Engineer: The target is the ArnR1-like winged helix-turn-helix domain-containing protein from Archaea.
Target sequence: MNNTEKYRIKVKSGRNLIEIEGDKAFVDEVFKDIRKIFPKQAQRNAAPRKRGPKPKPRPAIDLKELDPKDIISRLEGKATSLKVLASGYILNKKLRKREFRAKEMTTFMKEFGLDVPNNLTYYFRRFKDEGTFTQGRKQGRFKITDTGIEHLTKKLE
Starting binder: NLELKAVLAVLRRIERMKPEDYIVRFYFPDLYIIIENGRVILYDENDEKYIMSEEDFMKILERELQ

Folding the sequences together gives this model.
Amino acid sequence: MNNTEKYRIKVKSGRNLIEIEGDKAFVDEVFKDIRKIFPKQAQRNAAPRKRGPKPKPRPAIDLKELDPKDIISRLEGKATSLKVLASGYILNKKLRKREFRAKEMTTFMKEFGLDVPNNLTYYFRRFKDEGTFTQGRKQGRFKITDTGIEHLTKKLE
Amino acid sequence: NLELKAVLAVLRRIERMKPEDYIVRFYFPDLYIIIENGRVILYDENDEKYIMSEEDFMKILERELQ
């Protein structure tokens, strides 16, 4: 017969909004859990905020934090061009190779179970023209550019 | 993933509650999740709708957060 009081709260953190409805104990406990996960930027208010929190529409992938196998796993179902671009990133940034040739890319792709395209040189030329790769110190040697890294990041999101 | 950790934390709290005693809505930029009436309704970035049990969704999240 008696209605239980129901509380509703909204917890906002950047572009995330969480709406919780239930009794007071539930709402209070969930609020505490959420605040532990999404701490307020009050601890960082030493610098004034002009326009509110710096929102991120969704978690960005940080390629620096991913192991080579994690990057490769995200290539499942992706275009061949993206697999070549990612291979270049791994060779340059994870395996610390200053630049790479088509033969080195082929060896890497085979070793990691990636299908090697019939005309790998076409992708190198295309990426050079697009600015995602650049030519190294000698003809036939390439390296990924910052533009290439940005493109890879967006495509793996 | 902080967003998914928040969802999992809530799922663990409601596990022993009656379904009618809570409603939780997550409005993330690319993901909309409604937990209501003992089920999870999820809309992805393309507004594709998925419906599953709380238990099934919790298992998915635990796998994703490993």
Everything we discuss here, structures and outcomes alike, is computed; no assay has measured any of it. In the first step, three binder mutations arrive together: L2N near the start of helix 1, and I23V and Y27H in strand 1. What happens?

Analyst: The prediction barely moves, so the starting design remains the working design. Binder L2 lies against target I37 and F38; N2 stays there and adds a hydrogen bond to the backbone of I37. V23 keeps the backbone pairing with target E21 but loses the side-chain contact. H27 keeps its pairing with target L17 and gains a hydrogen bond to target E19, while binder R25 loses its salt bridge with that same E19. Gains and losses probably offset each other.

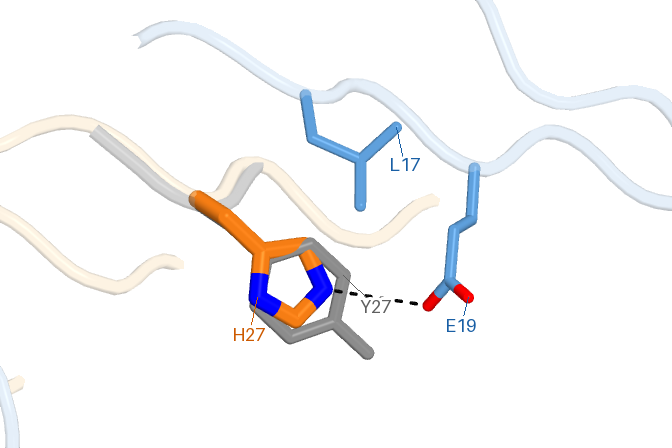
Close-up of Y27H with target residues L17 and E19; the old side chain is gray, the new one orange and the target's residues blue. Each close-up shows one of several predicted models, with close polar atoms joined by dashes; the discussion ignores those that don't recur across predictions.

Engineer: Next, R13N in helix 1 and D30E in a loop. In the working design, binder R13 forms salt bridges with target E29 and D33. Does asparagine do the job?

Analyst: This pair is predicted to bind worse, and neither mutation is kept. N13 retains a hydrogen bond to target D33 and touches target F26 and V30, but both salt bridges are gone. Position 30 has no steady target contact with either residue. Losing a positive charge beside two acidic residues is a likely reason, even though binder Y32 picks up a contact with target Y122.

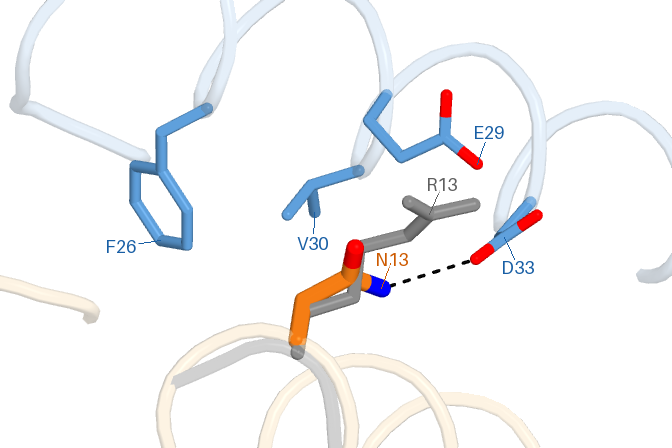
Close-up of R13N with target residues F26, E29, V30 and D33.

Engineer: The third step combines E3D in helix 1, E20L in the loop after it, and V24E in strand 1. What are those residues doing beforehand?

Analyst: The result is a large predicted loss, and the working design is unchanged. Beforehand, binder E3 hydrogen-bonds to target N16, the backbone of E20 hydrogen-bonds to target K6, and V24 sits against target F26. The variant has no dependable modelled pose, so its new contacts can't be read. A charged E24 facing an aromatic ring is a plausible problem, but the three mutations can't be separated.

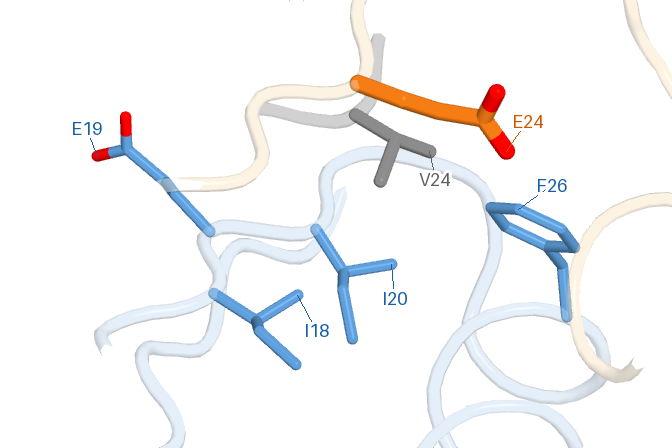
Close-up of V24E, laid onto the earlier design's pose, with target residues I18, E19, I20 and F26.

Engineer: Now R13L, I23A and Y27T, all on the working design. Leucine puts a greasy side chain at position 13. How does that combination fare?

Analyst: It comes out behind in the prediction, so all three are dropped. L13 touches target E29 and V30 but can't replace the two salt bridges. A23 keeps only its backbone pairing with target E21. T27 stays paired with target L17, yet its side chain now meets target D129 and E130. The R25 salt bridge with target E19 also disappears. New contacts from binder Y32 to target Y122, and from D47 to target S81, don't make up the difference. The lost charge pairs may matter, but no single mutation can be blamed.

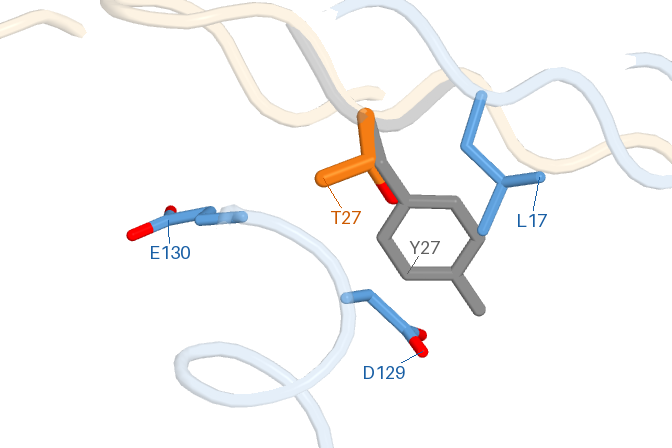
Close-up of Y27T with target residues L17, D129 and E130.

Engineer: Then I14G in helix 1, Y27F in strand 1 and P29L in the loop after the strand. Glycine removes a whole side chain. Does the design notice?

Analyst: Hardly: the prediction is about level, and the working design stands. Binder I14 rests on target F26, while G14 only grazes it. F27 keeps the backbone pairing and the contact with target L17, but swaps target E19 for D129 and E130. L29 still touches target R15, as P29 does. The shifted pose also brings salt bridges from binder D30 to target K155 and from D47 to target R126, which may compensate for the smaller residue 14.

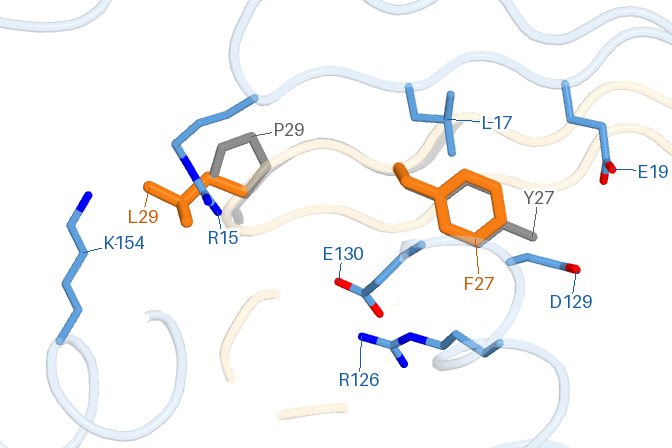
Close-up of Y27F and P29L with target residues R15, L17, E19, R126, D129, E130 and K154.

Engineer: The next step changes two strand 2 residues, Y32F and I35L. Neither position has a steady target contact. Can they matter?

Analyst: This pair is predicted to bind better, and both mutations are carried forward, so the working design now has F32 and L35. The contacts don't explain why: neither new residue touches the target steadily either. The pose does shift, so an indirect effect is possible, but which mutation helps remains open.

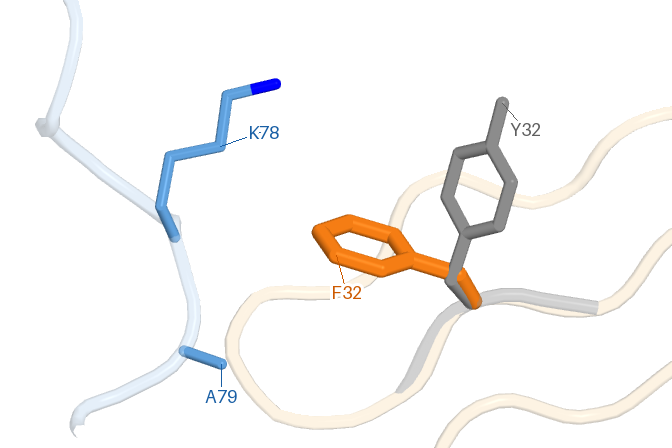
Close-up of Y32F with target residues K78 and A79.

Engineer: On that new working design, R13Y in helix 1 comes with V24H in strand 1. R13 still bridges target E29 and D33, and V24 lies against target I20 and F26. What do the aromatic replacements do?

Analyst: They bring a large predicted loss, and both are discarded. The model gives no trustworthy pose, so we can't say where Y13 and H24 end up. Tyrosine lacks arginine's positive charge, and histidine is more polar than the valine it replaces beside nonpolar target residues. Either could hurt, and the step doesn't tell them apart.

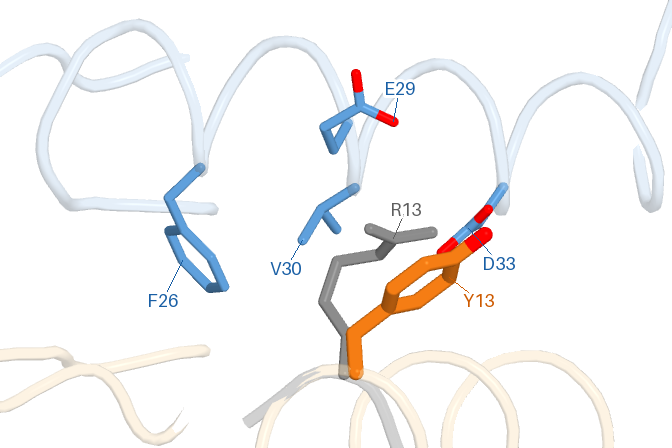
Close-up of R13Y, laid onto the earlier design's pose, with target residues F26, E29, V30 and D33.

Engineer: Now some milder-looking changes: K5R in helix 1, D21E in the loop, and E64I in helix 2. Two of them even preserve charge. What follows?

Analyst: The variant comes out far behind in the prediction, and the working design stays put. Yet the listed contacts look the same. Residue 5 grazes target I37 before and after, residue 21 stays loosely near target K6, E21, G22 and D23, and residue 64 has no steady contact either way. The interface offers no explanation for so large a drop.

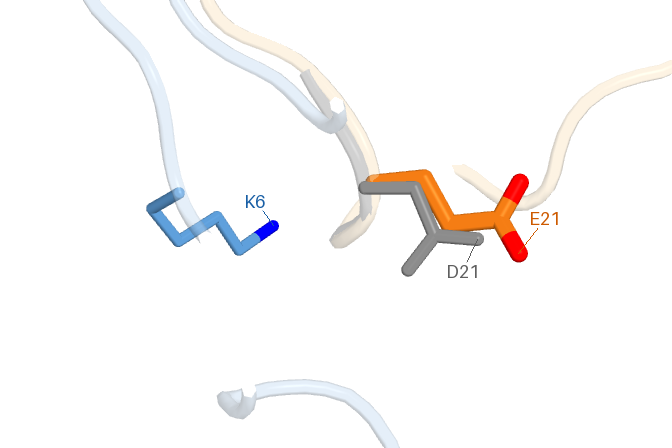
Close-up of D21E with target residue K6.

Engineer: Position 13 returns with R13S, alongside I23L in strand 1. Is a small polar residue acceptable there?

Analyst: It's a predicted loss, and neither mutation is adopted. S13 merely brushes target F26, E29, V30 and D33, where R13 had firm contacts and salt bridges to the two acids. L23 keeps the backbone pairing with target E21 but not the side-chain contact. Serine's short, uncharged side chain is a reasonable suspect, though I23L may contribute.

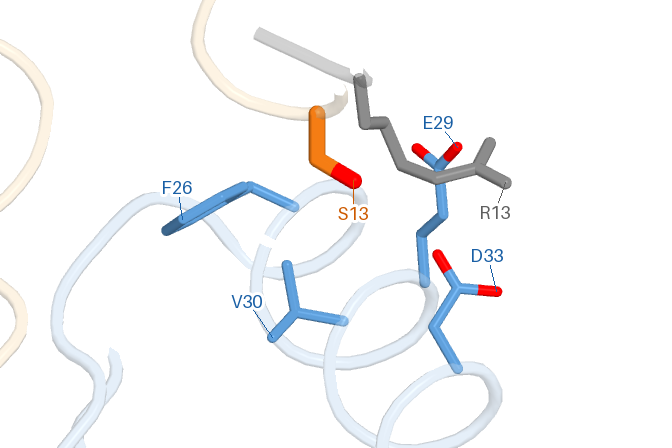
Close-up of R13S with target residues F26, E29, V30 and D33.

Engineer: K5R appears again, this time with V10T in helix 1 and E55K in helix 2. What changes at the target?

Analyst: The trio is predicted to bind worse, so the working design keeps K5, V10 and E55. R5 grazes target I37 just as K5 does, and residue 55 has no steady contact in either version. T10 actually rests more firmly on target V30 than V10 did. The contacts therefore don't account for the loss. K5R has now been present in two losing combinations, but never alone.

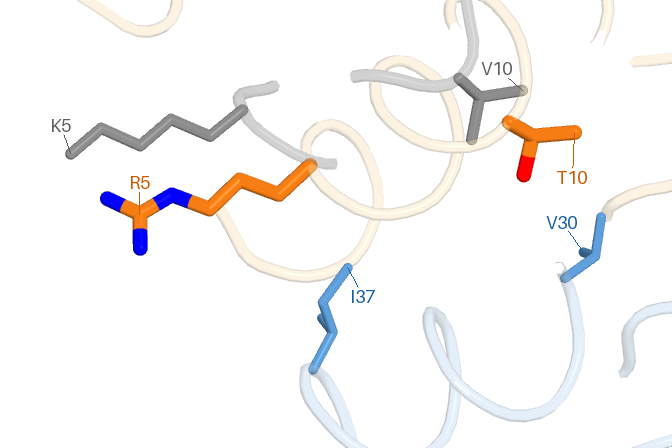
Close-up of V10T and K5R with target residues V30 and I37.

Engineer: Two earlier mutations come back together, L2N and D21E, joined by D56E in helix 2. Do they behave differently in this company?

Analyst: There's no real predicted change, and the working design is retained. N2 still lies against target I37 and F38, as L2 does. E21 remains a loose neighbor of target E21, G22 and D23 but loses its brush with target K6. Position 56 has no steady contact. Since D21E is tolerated here, it seems unlikely to explain the earlier large loss by itself.

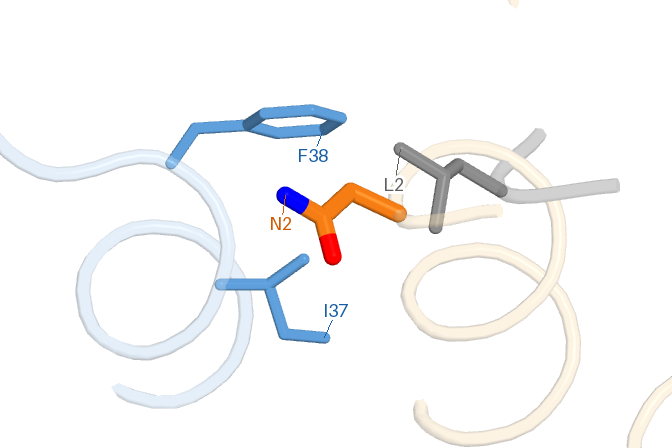
Close-up of L2N with target residues I37 and F38.

Engineer: Next, I23D and R25Q, both in strand 1. That puts an acid beside target E21 and removes the charge that pairs with target E19. How does it come out?

Analyst: Roughly even in the prediction, so the working design holds. D23 sits near the like-charged target E21 but forms a salt bridge with target R8. Q25 loses the salt bridge with target E19 and gains a hydrogen bond to R8. Both residues keep their backbone pairings with the target strand. The new partner, R8, plausibly balances what is given up.

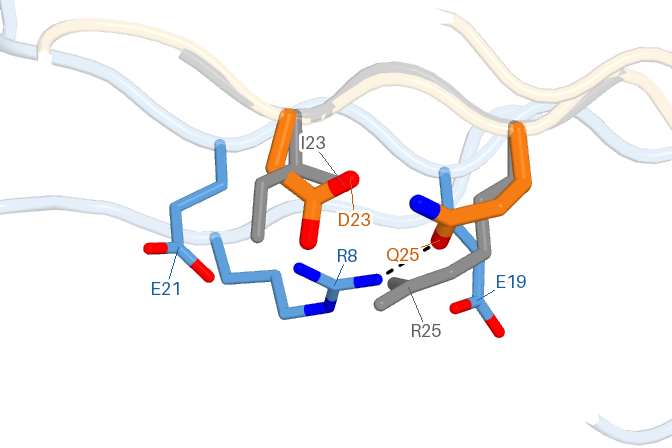
Close-up of I23D and R25Q with target residues R8, E19 and E21.

Engineer: Then L2M and R13E in helix 1, with R25P in strand 1. What does reversing the charge at position 13 do?

Analyst: The combination suffers a large predicted loss, and none of it is kept. No reliable pose emerges. E13 would face target E29 and D33 with the same negative charge, and proline at 25 lacks the backbone NH that strands use for pairing. Both are credible reasons, but they can't be disentangled here.

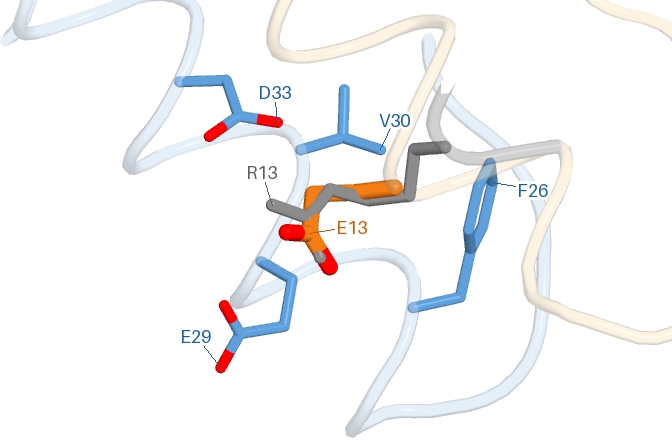
Close-up of R13E, laid onto the earlier design's pose, with target residues F26, E29, V30 and D33.

Engineer: M17R at the end of helix 1 comes with I23K and F26I in strand 1. M17 touches target F26, and binder F26 touches target I18. Do the replacements hold?

Analyst: They do, to a near tie in the prediction, which leaves the working design as it was. R17 gives up target F26 for a salt bridge with target E29. K23 keeps the backbone pairing, and I26 still rests on target I18. Binder V10 gains target V30 and I34, while R25 loses its salt bridge with target E19. Again, exchanged contacts probably cancel out.

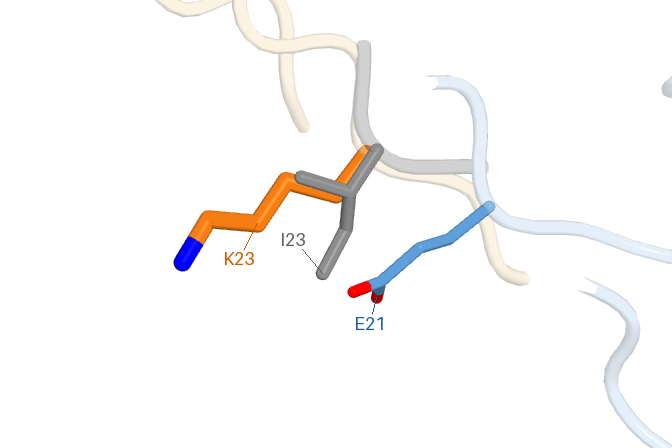
Close-up of I23K with target residue E21.

Engineer: F26 changes once more, now to asparagine: F26N, paired with D47E in strand 4. D47 hydrogen-bonds to target S81 in the working design. What happens?

Analyst: The pair falls far behind in the prediction and is rejected. N26 only skims target L17 and I18, and E47 has no steady target contact. A polar side chain suits nonpolar I18 poorly, which may explain part of the loss, but the missing bond to S81 could matter too.

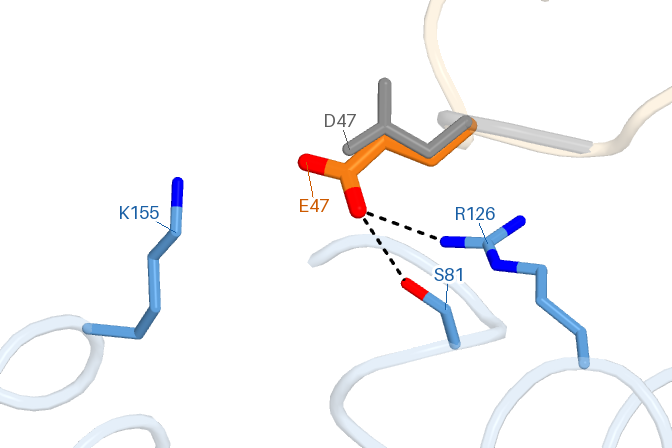
Close-up of D47E with target residues S81, R126 and K155.

Engineer: Now A9V and R13I in helix 1, plus F32Y in strand 2, which restores the starting tyrosine. Position 13 loses its charge again. Does it cost anything?

Analyst: No, this comes out ahead in the prediction, and all three mutations are carried forward. V9 fills out a contact with target D33 and I37 that A9 barely makes. I13 gives up both salt bridges but touches target F26, E29, V30 and D33. Nearby, V10 gains target V30 and I34, and R16 forms a salt bridge with target E29. More nonpolar contact, with one charge pair restored, may explain the gain. Y32 still has no steady contact, and the mutations aren't separated.

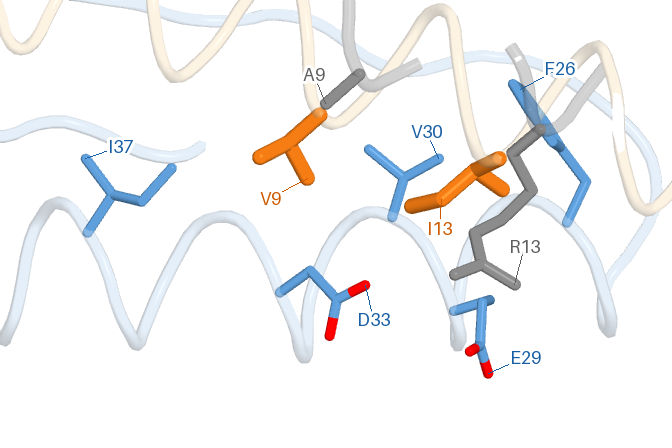
Close-up of R13I and A9V with target residues F26, E29, V30, D33 and I37.

Engineer: So which design is the overall best, and how does it differ from the start?

Analyst: It is this latest one, with A9V, R13I and I35L relative to the start. It is predicted to bind far better than the starting design.
Final binder: NLELKAVLVVLRIIERMKPEDYIVRFYFPDLYIILENGRVILYDENDEKYIMSEEDFMKILERELQ

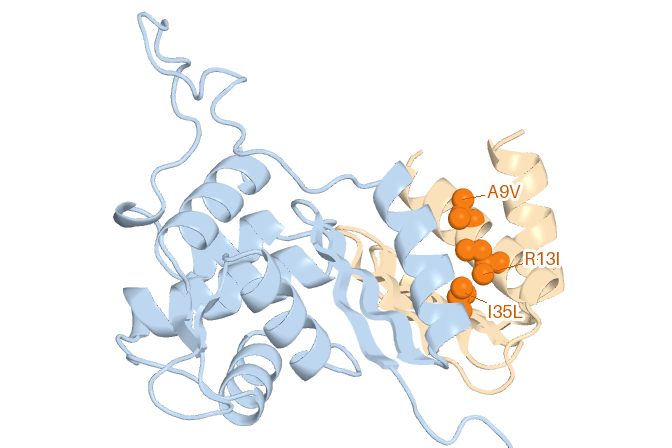
The whole final complex, target pale blue and binder pale orange, with the side chains that differ from the start as orange spheres.

Engineer: What does this target want from a binder?

Analyst: The predictions favor a two-part interface. Helix 1 supplies nonpolar side chains at positions 2, 6, 9, 10, 13, 14 and 17, facing target F26, V30, I34, I37 and F38. Positions 2, 14 and 17 tolerate some change. Position 13 is more demanding: asparagine, serine, leucine, tyrosine and glutamate all appear in losing steps, while isoleucine appears in a winning one with A9V. So greasiness alone isn't enough, and an arginine nearby, such as R16, may help by meeting target E29.

Strand 1 pairs its backbone with target L17, E19 and E21. Position 23 accepts varied side chains, and R25 can become glutamine, but proline there is best avoided. Nonpolar residues look safer at 24, where glutamate and histidine both accompany large losses, and at 26, where isoleucine holds but asparagine doesn't. Keeping K5 also seems prudent, though its role is unproven. Position 32 stays unresolved, since tyrosine and phenylalanine each arrive with a predicted gain.